A leucine on one of the target's helices lay against the binder's strands, its greasy side chain tucked among alanines and a phenylalanine. The target was a DUF192 domain-containing protein from Acidobacteriota, possibly just one domain of it, and its partner was a 90-residue minibinder.

Target sequence: MGASTTKKVVIDRFDRAQVKGFVNPQAMTCPTGVELLSLDGQVTIVPYEQIKVLSFVRDWEGKIVLGERREFLARPKTAGLWVELIFRDGDRLEGVVPSNLLLLDSAGYSVAPPETAGNAQRLFVPRQALRAVNVLGVVGAKKARPPRRESAQISLFPAE

Starting binder: GEKKLKLLENDAEIFDVKAIMIDDGLLALEFESEDDDDTYFIDVFRFSDDRYNLIIVNLSKGKVLKHKIIDEEEFKELKEVFEELLKEAQ

Structure prediction before any mutation:
Amino acid sequence: MGASTTKKVVIDRFDRAQVKGFVNPQAMTCPTGVELLSLDGQVTIVPYEQIKVLSFVRDWEGKIVLGERREFLARPKTAGLWVELIFRDGDRLEGVVPSNLLLLDSAGYSVAPPETAGNAQRLFVPRQALRAVNVLGVVGAKKARPPRRESAQISLFPAE
Amino acid sequence: GEKKLKLLENDAEIFDVKAIMIDDGLLALEFESEDDDDTYFIDVFRFSDDRYNLIIVNLSKGKVLKHKIIDEEEFKELKEVFEELLKEAQ
Repeated sequence: MGASTTKKVVIDRFDRAQVKGFVNPQAMTCPTGVELLSLDGQVTIVPYEQIKVLSFVRDWEGKIVLGERREFLARPKTAGLWVELIFRDGDRLEGVVPSNLLLLDSAGYSVAPPETAGNAQRLFVPRQALRAVNVLGVVGAKKARPPRRESAQISLFPAE
Repeated sequence: GEKKLKLLENDAEIFDVKAIMIDDGLLALEFESEDDDDTYFIDVFRFSDDRYNLIIVNLSKGKVLKHKIIDEEEFKELKEVFEELLKEAQ
């Protein structure tokens, strides 16, 4: 018997439909889409190409991030890459995504939304949903070590 | 056998690979540079059929060093380099 760790989600699709249900966050990303237990009790796969944003929500009837705040008003407090996500349909959404490689999911991004208090606590955005990702900054970066001698050019790509 | 990463038009010197991932449409690498003690992150990921983001970040300083859109051929070239890095890290 598996653990009962399903979470309420709302999937906003590119065709503007919403799909409501439950997912197991530890096992939801199948090769072709997200495995969803719909409200009528059916297990379905929602294909990644149809998904614009999957929101982990407190209530299915609460507000979603795409209809609310799309930008941070100040530098985010959540550690990671502060990004602007540009969707295939041209919509834009800021968020913070993990910079730690071990937290990456090959199917998409786990995104901390700009709204600090609200119904959607976390998002999943398939990589296929995005036209571009603009990196606006890094939050929680370590301080650079003091140089041992003269600070040489610190570069992956020599400026030479 | 050198620890170089050829990125399209630039070389990068890699001292210590901390993590590497090669997956369908995804290349990711976290490493320390031999020129300093800073930790760097490279993420390459597909976001449409034949287009990929290439992102290079200095994690220690919180700075984006490069952000570029690359095509399938460029991705395949980078994948070969990442595969070689993975072999040498094992």

Nothing was measured in a lab: every structure and every verdict was computed. A script made each candidate by swapping residues in the working design, the best one so far, and the two were then compared.

At the start, the binder's Ala19, Ala28 and Phe41 met that leucine, the target's Leu101. Further along the sheet, the binder's Phe45 and Phe47 covered a patch around the target's Tyr109, Arg127 and Leu130.

The first candidate carried Asp36Tyr, at a loop position with no lasting contact with the target. Predicted affinity was about the same. The binder settled differently, but the tyrosine found no partner either, and the swap was dropped.

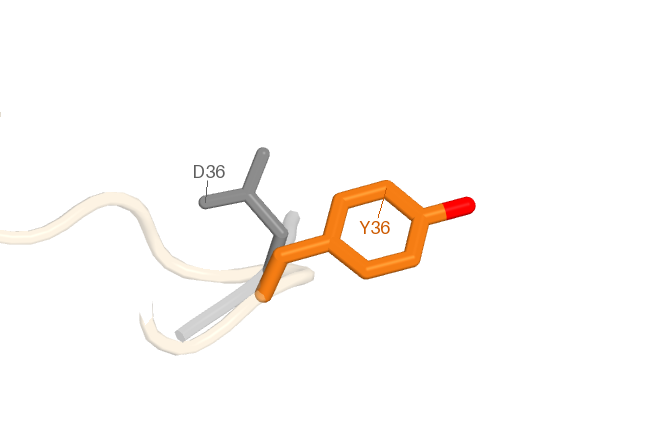
Asp36Tyr, with the old binder laid onto the new pose, the old side chain gray and the new one orange; target residues, blue in close-ups, are too distant to draw. Dashes in these pictures mark polar contacts in a single prediction; a bond that most other predictions lack is treated as absent in the text.

Leu7Gln/Ala12Asp/Phe45Asn changed two loop residues off the interface and a strand phenylalanine that rested on the target's Tyr109, Arg127 and Val133. The candidate ranked worse, and the binder could no longer be placed reliably. Trading a broad nonpolar side chain for a short polar one was the likeliest cause, though the loop swaps may have contributed.

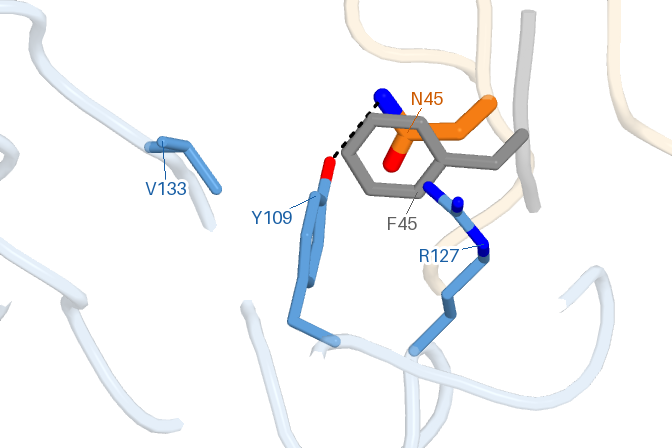
Phe45Asn beside the target's Tyr109, Arg127 and Val133.

In Ser33Met/Ile56Tyr/Ser60Gln, the first two positions lay on strands without engaging the target, while Ser60, in a loop, grazed the target's Ala141 and Lys142. The swaps were expected to neither help nor hurt. The methionine and tyrosine stayed out of contact and the glutamine only brushed the target's Lys143, so one marginal contact seemed to have replaced another.

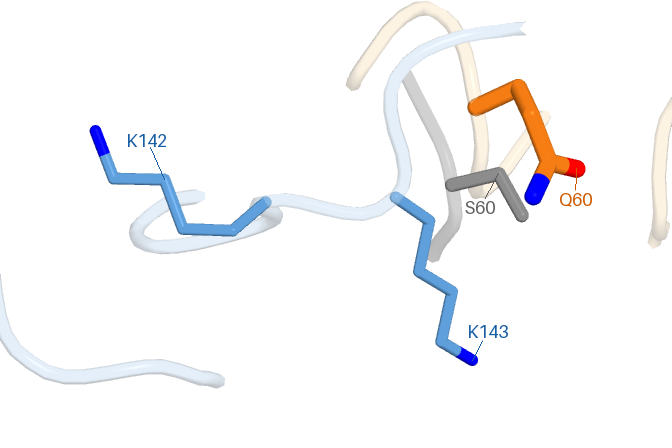
Ser60Gln with the target's Lys142 and Lys143.

Leu7Tyr put an aromatic ring in place of a loop leucine that had no regular partner on the target. The candidate ranked level with the working design. The tyrosine also stayed free. As the binder moved, it gained contacts with the target's Ile154 and Asn134 and lost some with Val135 and Leu81, changes that may have cancelled out.

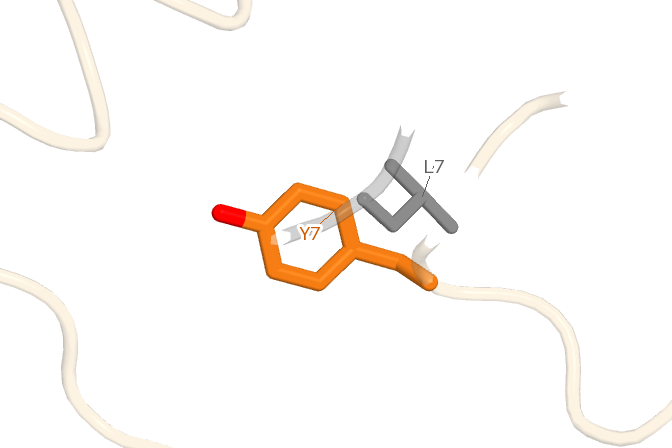
Leu7Tyr, with the old binder laid onto the new pose and no target residue near enough to draw.

Asp37Asn/Phe45Met/Ile55Leu altered three strand residues at the interface. Asp37 formed a salt bridge with the target's Arg145, Phe45 lay on its Tyr109, Arg127 and Val133, and Ile55 met its Val135. Predicted affinity fell, and no dependable binding arrangement emerged. A charge, a ring and a strand-favoring branched side chain had all gone at once, so no single swap could be blamed.

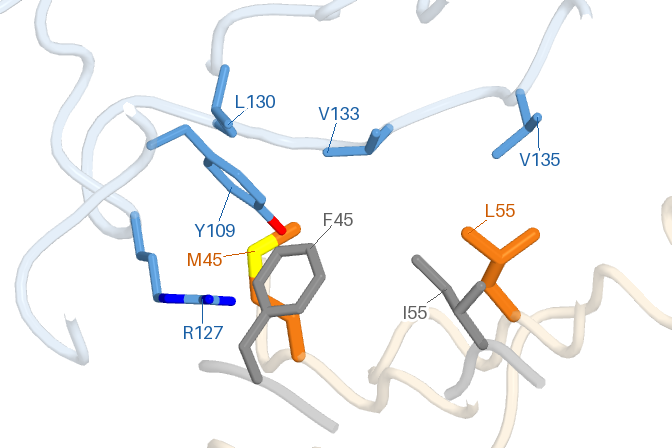
Phe45Met and Ile55Leu with the target's Tyr109, Arg127, Leu130, Val133 and Val135.

Leu7Ile exchanged the unengaged loop leucine for its isomer. Predicted affinity held steady. The isoleucine did reach the target's Phe157, but contacts with its Ser106 and Leu81 loosened elsewhere, perhaps offsetting the gain. The starting binder remained the working design.

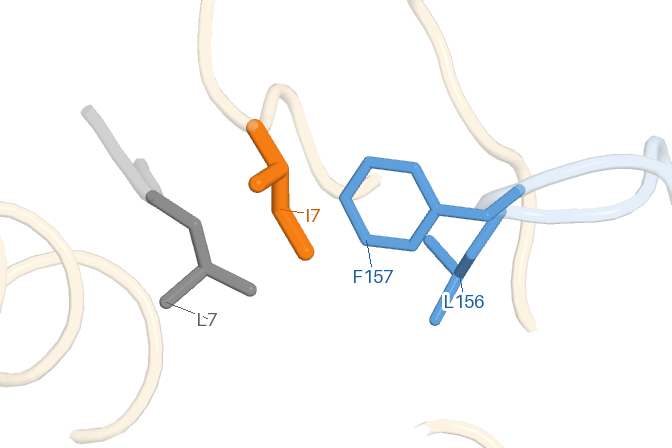
Leu7Ile near the target's Leu156 and Phe157.

Phe41Val shrank the strand residue that spanned the target's Leu81, Leu101 and Leu104. This was expected to reduce affinity, and the binder's position became uncertain. Valine is hydrophobic and well suited to strands, but it was probably too short to fill the space among those leucines.

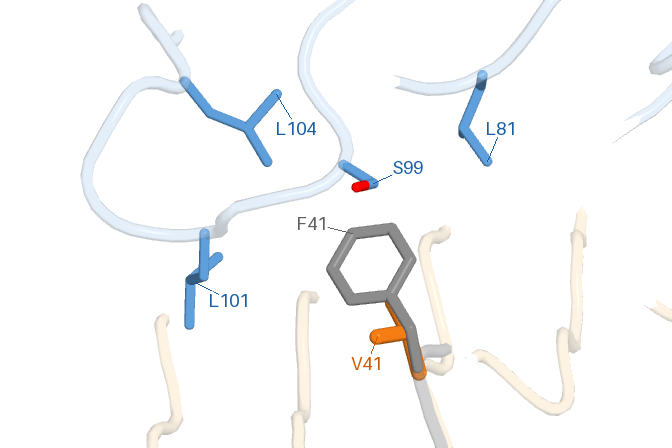
Phe41Val laid onto the earlier pose, with the target's Leu81, Ser99, Leu101 and Leu104.

Ser48Ala removed a hydroxyl from a strand residue that made no consistent contact with the target. Predicted affinity rose, and this candidate became the working design. The alanine had no consistent contact either, so the contacts did not explain the gain, although the binder did sit differently.

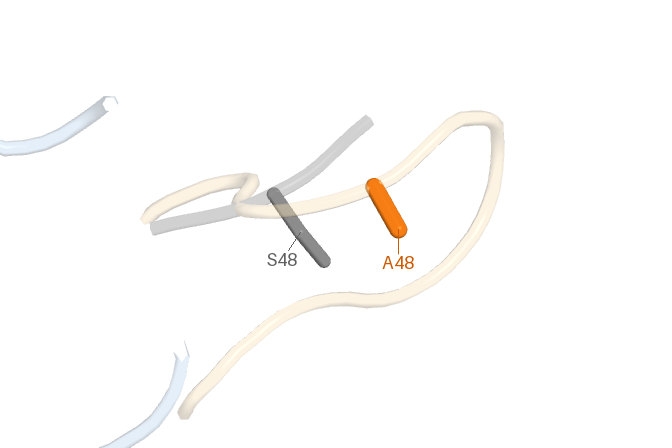
Ser48Ala, with no target residue within drawing distance.

Asn10Glu/Asp36Thr/Phe45Met combined two loop positions away from the target with Phe45, which now leaned on the target's Arg127 and Val133. Predicted affinity was far higher, and all three swaps were carried forward.

Met45 lay against the target's Gly108, Tyr109 and Arg127. The binder's Phe47 also reached Tyr109, and the backbone of its Arg46 hydrogen-bonded to Arg127, although this brought two positive charges close and the binder's Asp43 lost its salt bridge to that arginine. A flexible methionine may have let the strand settle more snugly than a rigid ring allowed. Yet Phe45Met had also appeared in a candidate that ranked worse, and it was never tried alone, so the credit belonged to the trio.

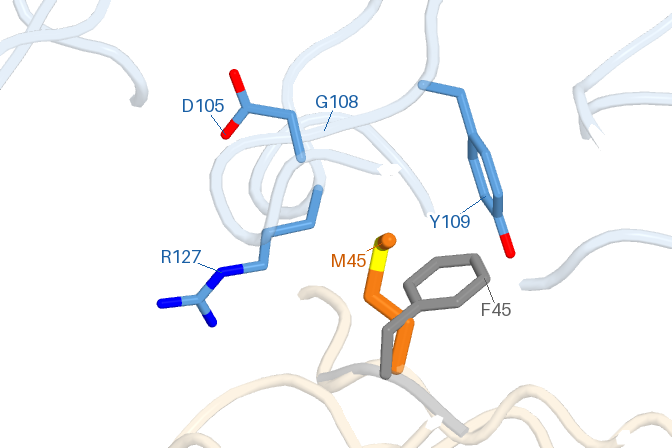
Phe45Met, with the old binder laid onto the new pose, among the target's Asp105, Gly108, Tyr109 and Arg127.

Next came Asp43His/Asn53Ile/Leu59Asp. On the strands, Asp43 hydrogen-bonded to the target's Tyr109 and Asn53 to the backbone of its Val133. Leu59, in a loop, skimmed the target's Ser99, Val138, Ala141 and Lys142. The candidate ranked far worse.

The histidine kept the bond to Tyr109 and added contact with the target's Leu104, but the isoleucine only grazed Tyr109 and Val133, and the aspartate brushed Ser99 and Val138. An isoleucine side chain cannot form a hydrogen bond, which made it one suspect. The new charge beside nonpolar Val138 was another.

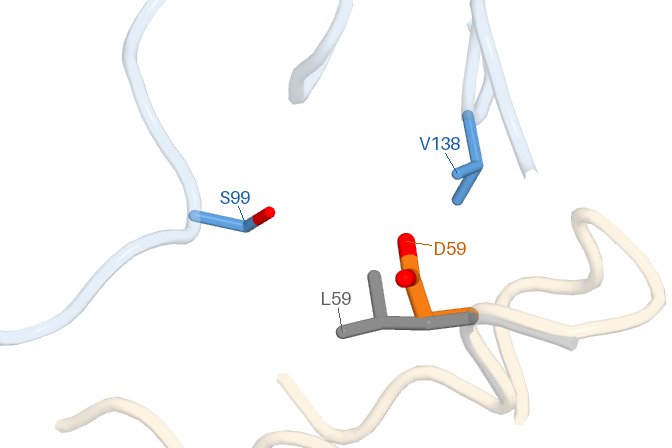
Leu59Asp, with the old binder laid onto the new pose, near the target's Ser99 and Val138.

Leu29Glu replaced a strand leucine that made only glancing contact with the target's Leu101. Predicted affinity fell sharply, and the complex could not be modelled with confidence. So light a contact hardly accounted for the drop. The charge may have been unwelcome near the target's hydrophobic patch, or the leucine may have supported the binder's own fold.

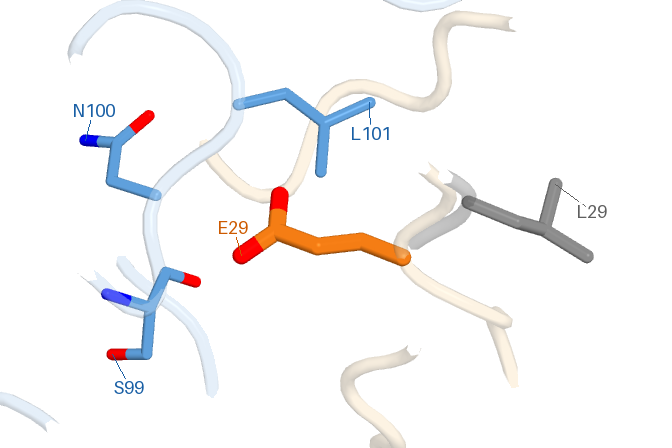
Leu29Glu laid onto the earlier pose, with the target's Ser99, Asn100 and Leu101.

Val17Ile/Met21Ile/Val64Ala kept all three positions nonpolar. Val17, in a loop, brushed the target's Ser155 and Leu156; on the strands, Met21 skimmed its Leu101, Leu104 and Ala159, and Val64 rested on its Val135. The ranking was essentially unchanged. Ile17 lost touch, Ile21 settled against Leu101 and Ala64 still reached Val135, suggesting some tolerance for size and shape here. The swaps were not kept.

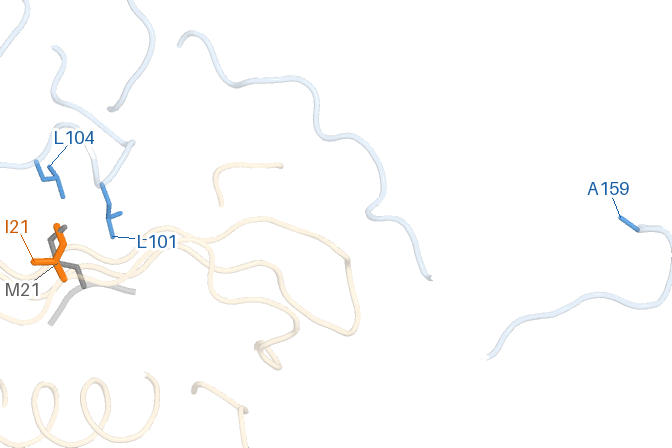
Met21Ile with the target's Leu101, Leu104 and Ala159.

Asn53Tyr/Ile55Val/Ile69Leu changed residues facing one target strand, where Asn53 bonded to the backbone of the target's Val133, Ile55 met its Val135 and Ile69 its Ala132. The set was expected to hurt badly, and it left the binder without a convincing placement. A bulky tyrosine probably could not reproduce asparagine's close backbone bond, though reshaping both isoleucines could also have spoiled the fit.

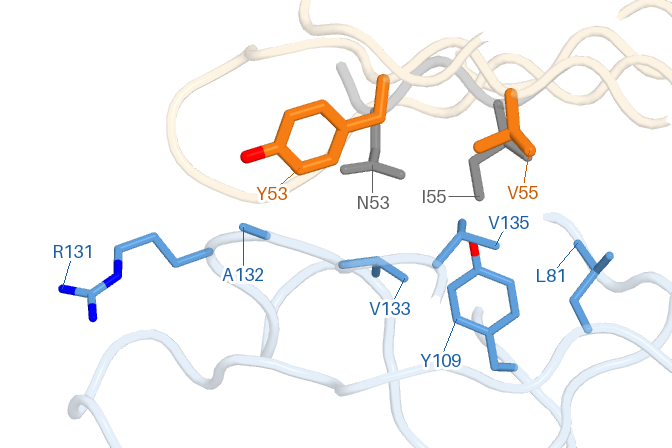
Asn53Tyr and Ile55Val with the target's Leu81, Tyr109, Arg131, Ala132, Val133 and Val135.

Phe47Leu/Leu59Asp/Ile69Leu involved a strand phenylalanine nestled among the target's Tyr109, Arg127 and Leu130 through Val133. It also replaced Leu59, loosely near the target's Val138, and Ile69, on its Ala132. Predicted affinity was much lower.

Leu47 held the target's Leu130, Ala132 and Val133 but lost Tyr109, Arg127 and Arg131, and the other two new residues made only faint contact. The binder's Phe41 also slipped off the target's Leu81 and Leu101. Losing the ring's reach was a plausible cause, but both accompanying swaps had appeared in other steep falls, so the blame could not be assigned.

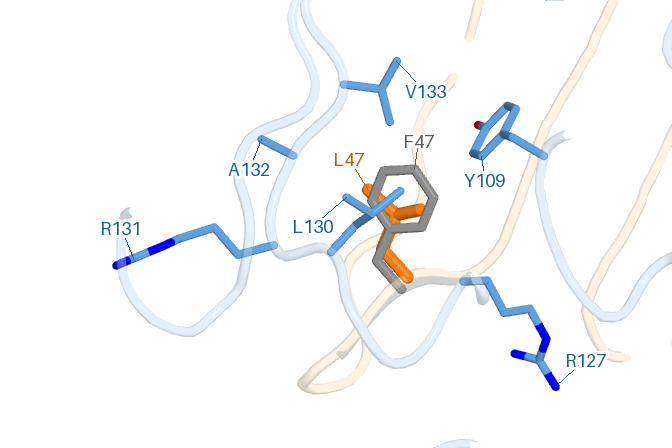
Phe47Leu among the target's Tyr109, Arg127, Leu130, Arg131, Ala132 and Val133.

Asp43Glu added one carbon to the strand side chain that hydrogen-bonded to the target's Tyr109. The swap was expected to enhance affinity and joined the working design. Glutamate kept the bond and also lay against the tyrosine, while the binder's Val57 lost touch with the target's Val138. The extra length probably allowed a closer fit with the same charge. Histidine had made similar contacts here, but its companion swaps obscured its own effect.

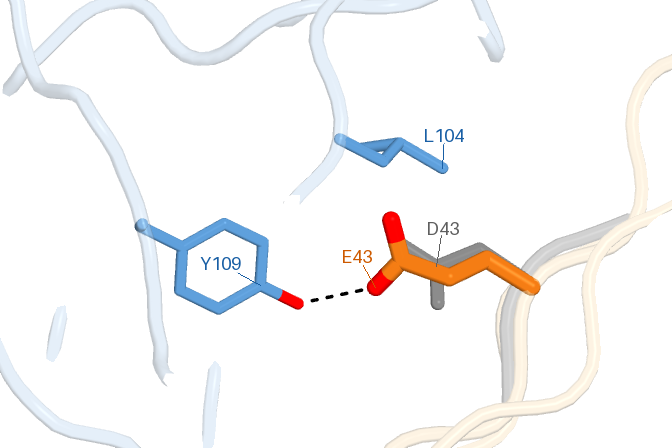
Asp43Glu beside the target's Leu104 and Tyr109.

Ser60Thr added a methyl group to a loop serine that hovered near the target's Ala141 through Ala144. Predicted affinity hardly moved, and the serine stayed. Threonine made firmer contact with Ala144, but the backbone hydrogen bond between the binder's Leu59 and the target's Lys142 disappeared, perhaps an even trade.

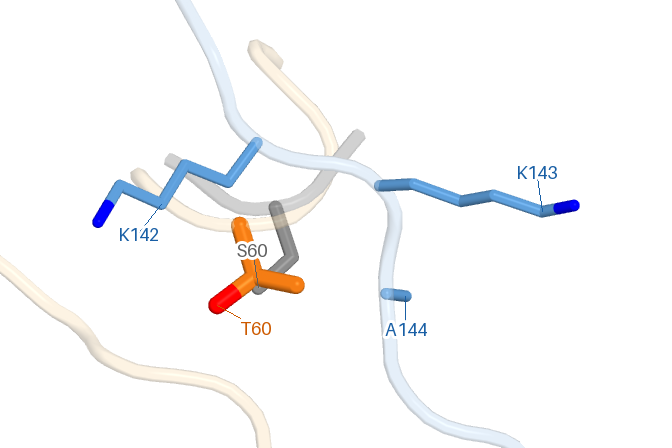
Ser60Thr with the target's Lys142, Lys143 and Ala144.

Arg51Lys kept the positive charge on a strand residue that lay against the target's Arg131 and hydrogen-bonded to its backbone. It was expected to reduce affinity greatly. Lysine made no lasting contact, and the repositioned binder lost other interactions, including the bond from its Arg46 backbone to the target's Arg127. The position seemed to depend on arginine's flat, hydrogen-bonding guanidinium group, for which charge alone was no substitute.

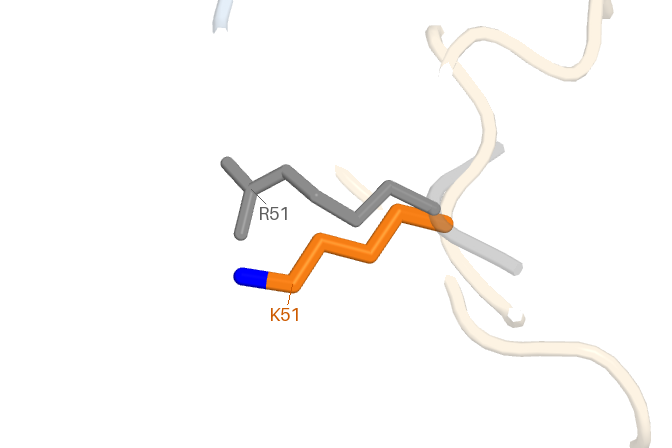
Arg51Lys, with the old binder laid onto the new pose and no target residue close enough to show.

Ala28Asn put a larger, polar side chain where a strand alanine touched the target's Leu101. The candidate ranked worse. Asparagine reached both Leu101 and the target's Leu104, but the binder's Phe41 lost its hold on Leu104. The amide probably crowded the ring aside while gaining little itself, since leucine side chains offer no hydrogen bonds.

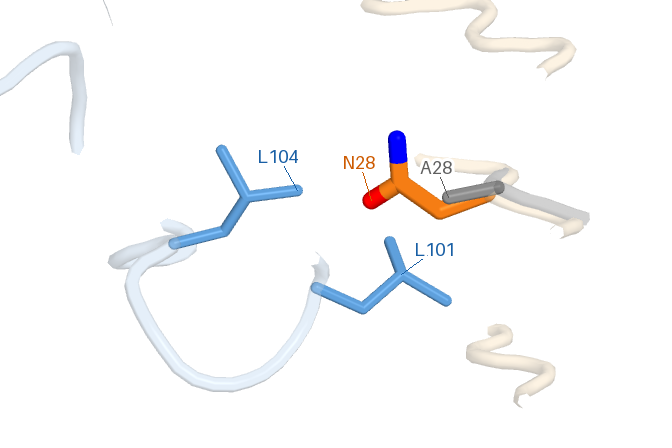
Ala28Asn with the target's Leu101 and Leu104.

The best design overall was therefore the one that emerged from Asp43Glu. It carried Asn10Glu/Asp36Thr/Asp43Glu/Phe45Met/Ser48Ala, ranked far better than the start and had a confidently predicted interface.

Final binder: GEKKLKLLEEDAEIFDVKAIMIDDGLLALEFESEDTDDTYFIEVMRFADDRYNLIIVNLSKGKVLKHKIIDEEEFKELKEVFEELLKEAQ

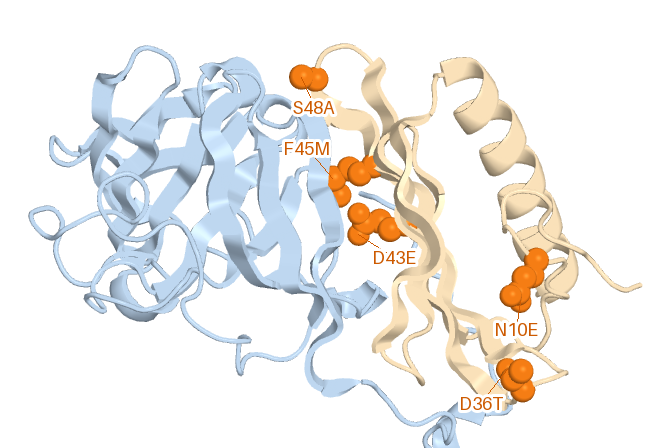
The whole final complex, with the target pale blue, the binder pale orange and the side chains that differ from the start as orange spheres.

Against this target, the predictions favored a binder sheet with a well-fitted nonpolar face. That meant a large aromatic at binder position 41 across the target's Leu81, Leu101 and Leu104, with a small alanine beside it at 28. Around the target's Tyr109 and Arg127, the favored arrangement had glutamate at 43, phenylalanine at 47 and methionine at 45, though the evidence for the last two came only from combined swaps.

The predictions also favored hydrogen bonds to the target's backbone, from arginine at binder position 51 to Arg131 and, less certainly, from asparagine at 53 to Val133. Alanine was preferred to serine at 48, and in the final complex it touched the target's Arg88 and bonded backbone to backbone with its Leu130.

The changes to avoid, by these predictions, were shrinking the binder's Phe41, putting a larger polar residue at 28 or a negative charge at 29 (and possibly 59), and treating lysine as interchangeable with Arg51. Single swaps at loop positions 7, 36 and 60 left predicted affinity about where it was, even when they added a contact.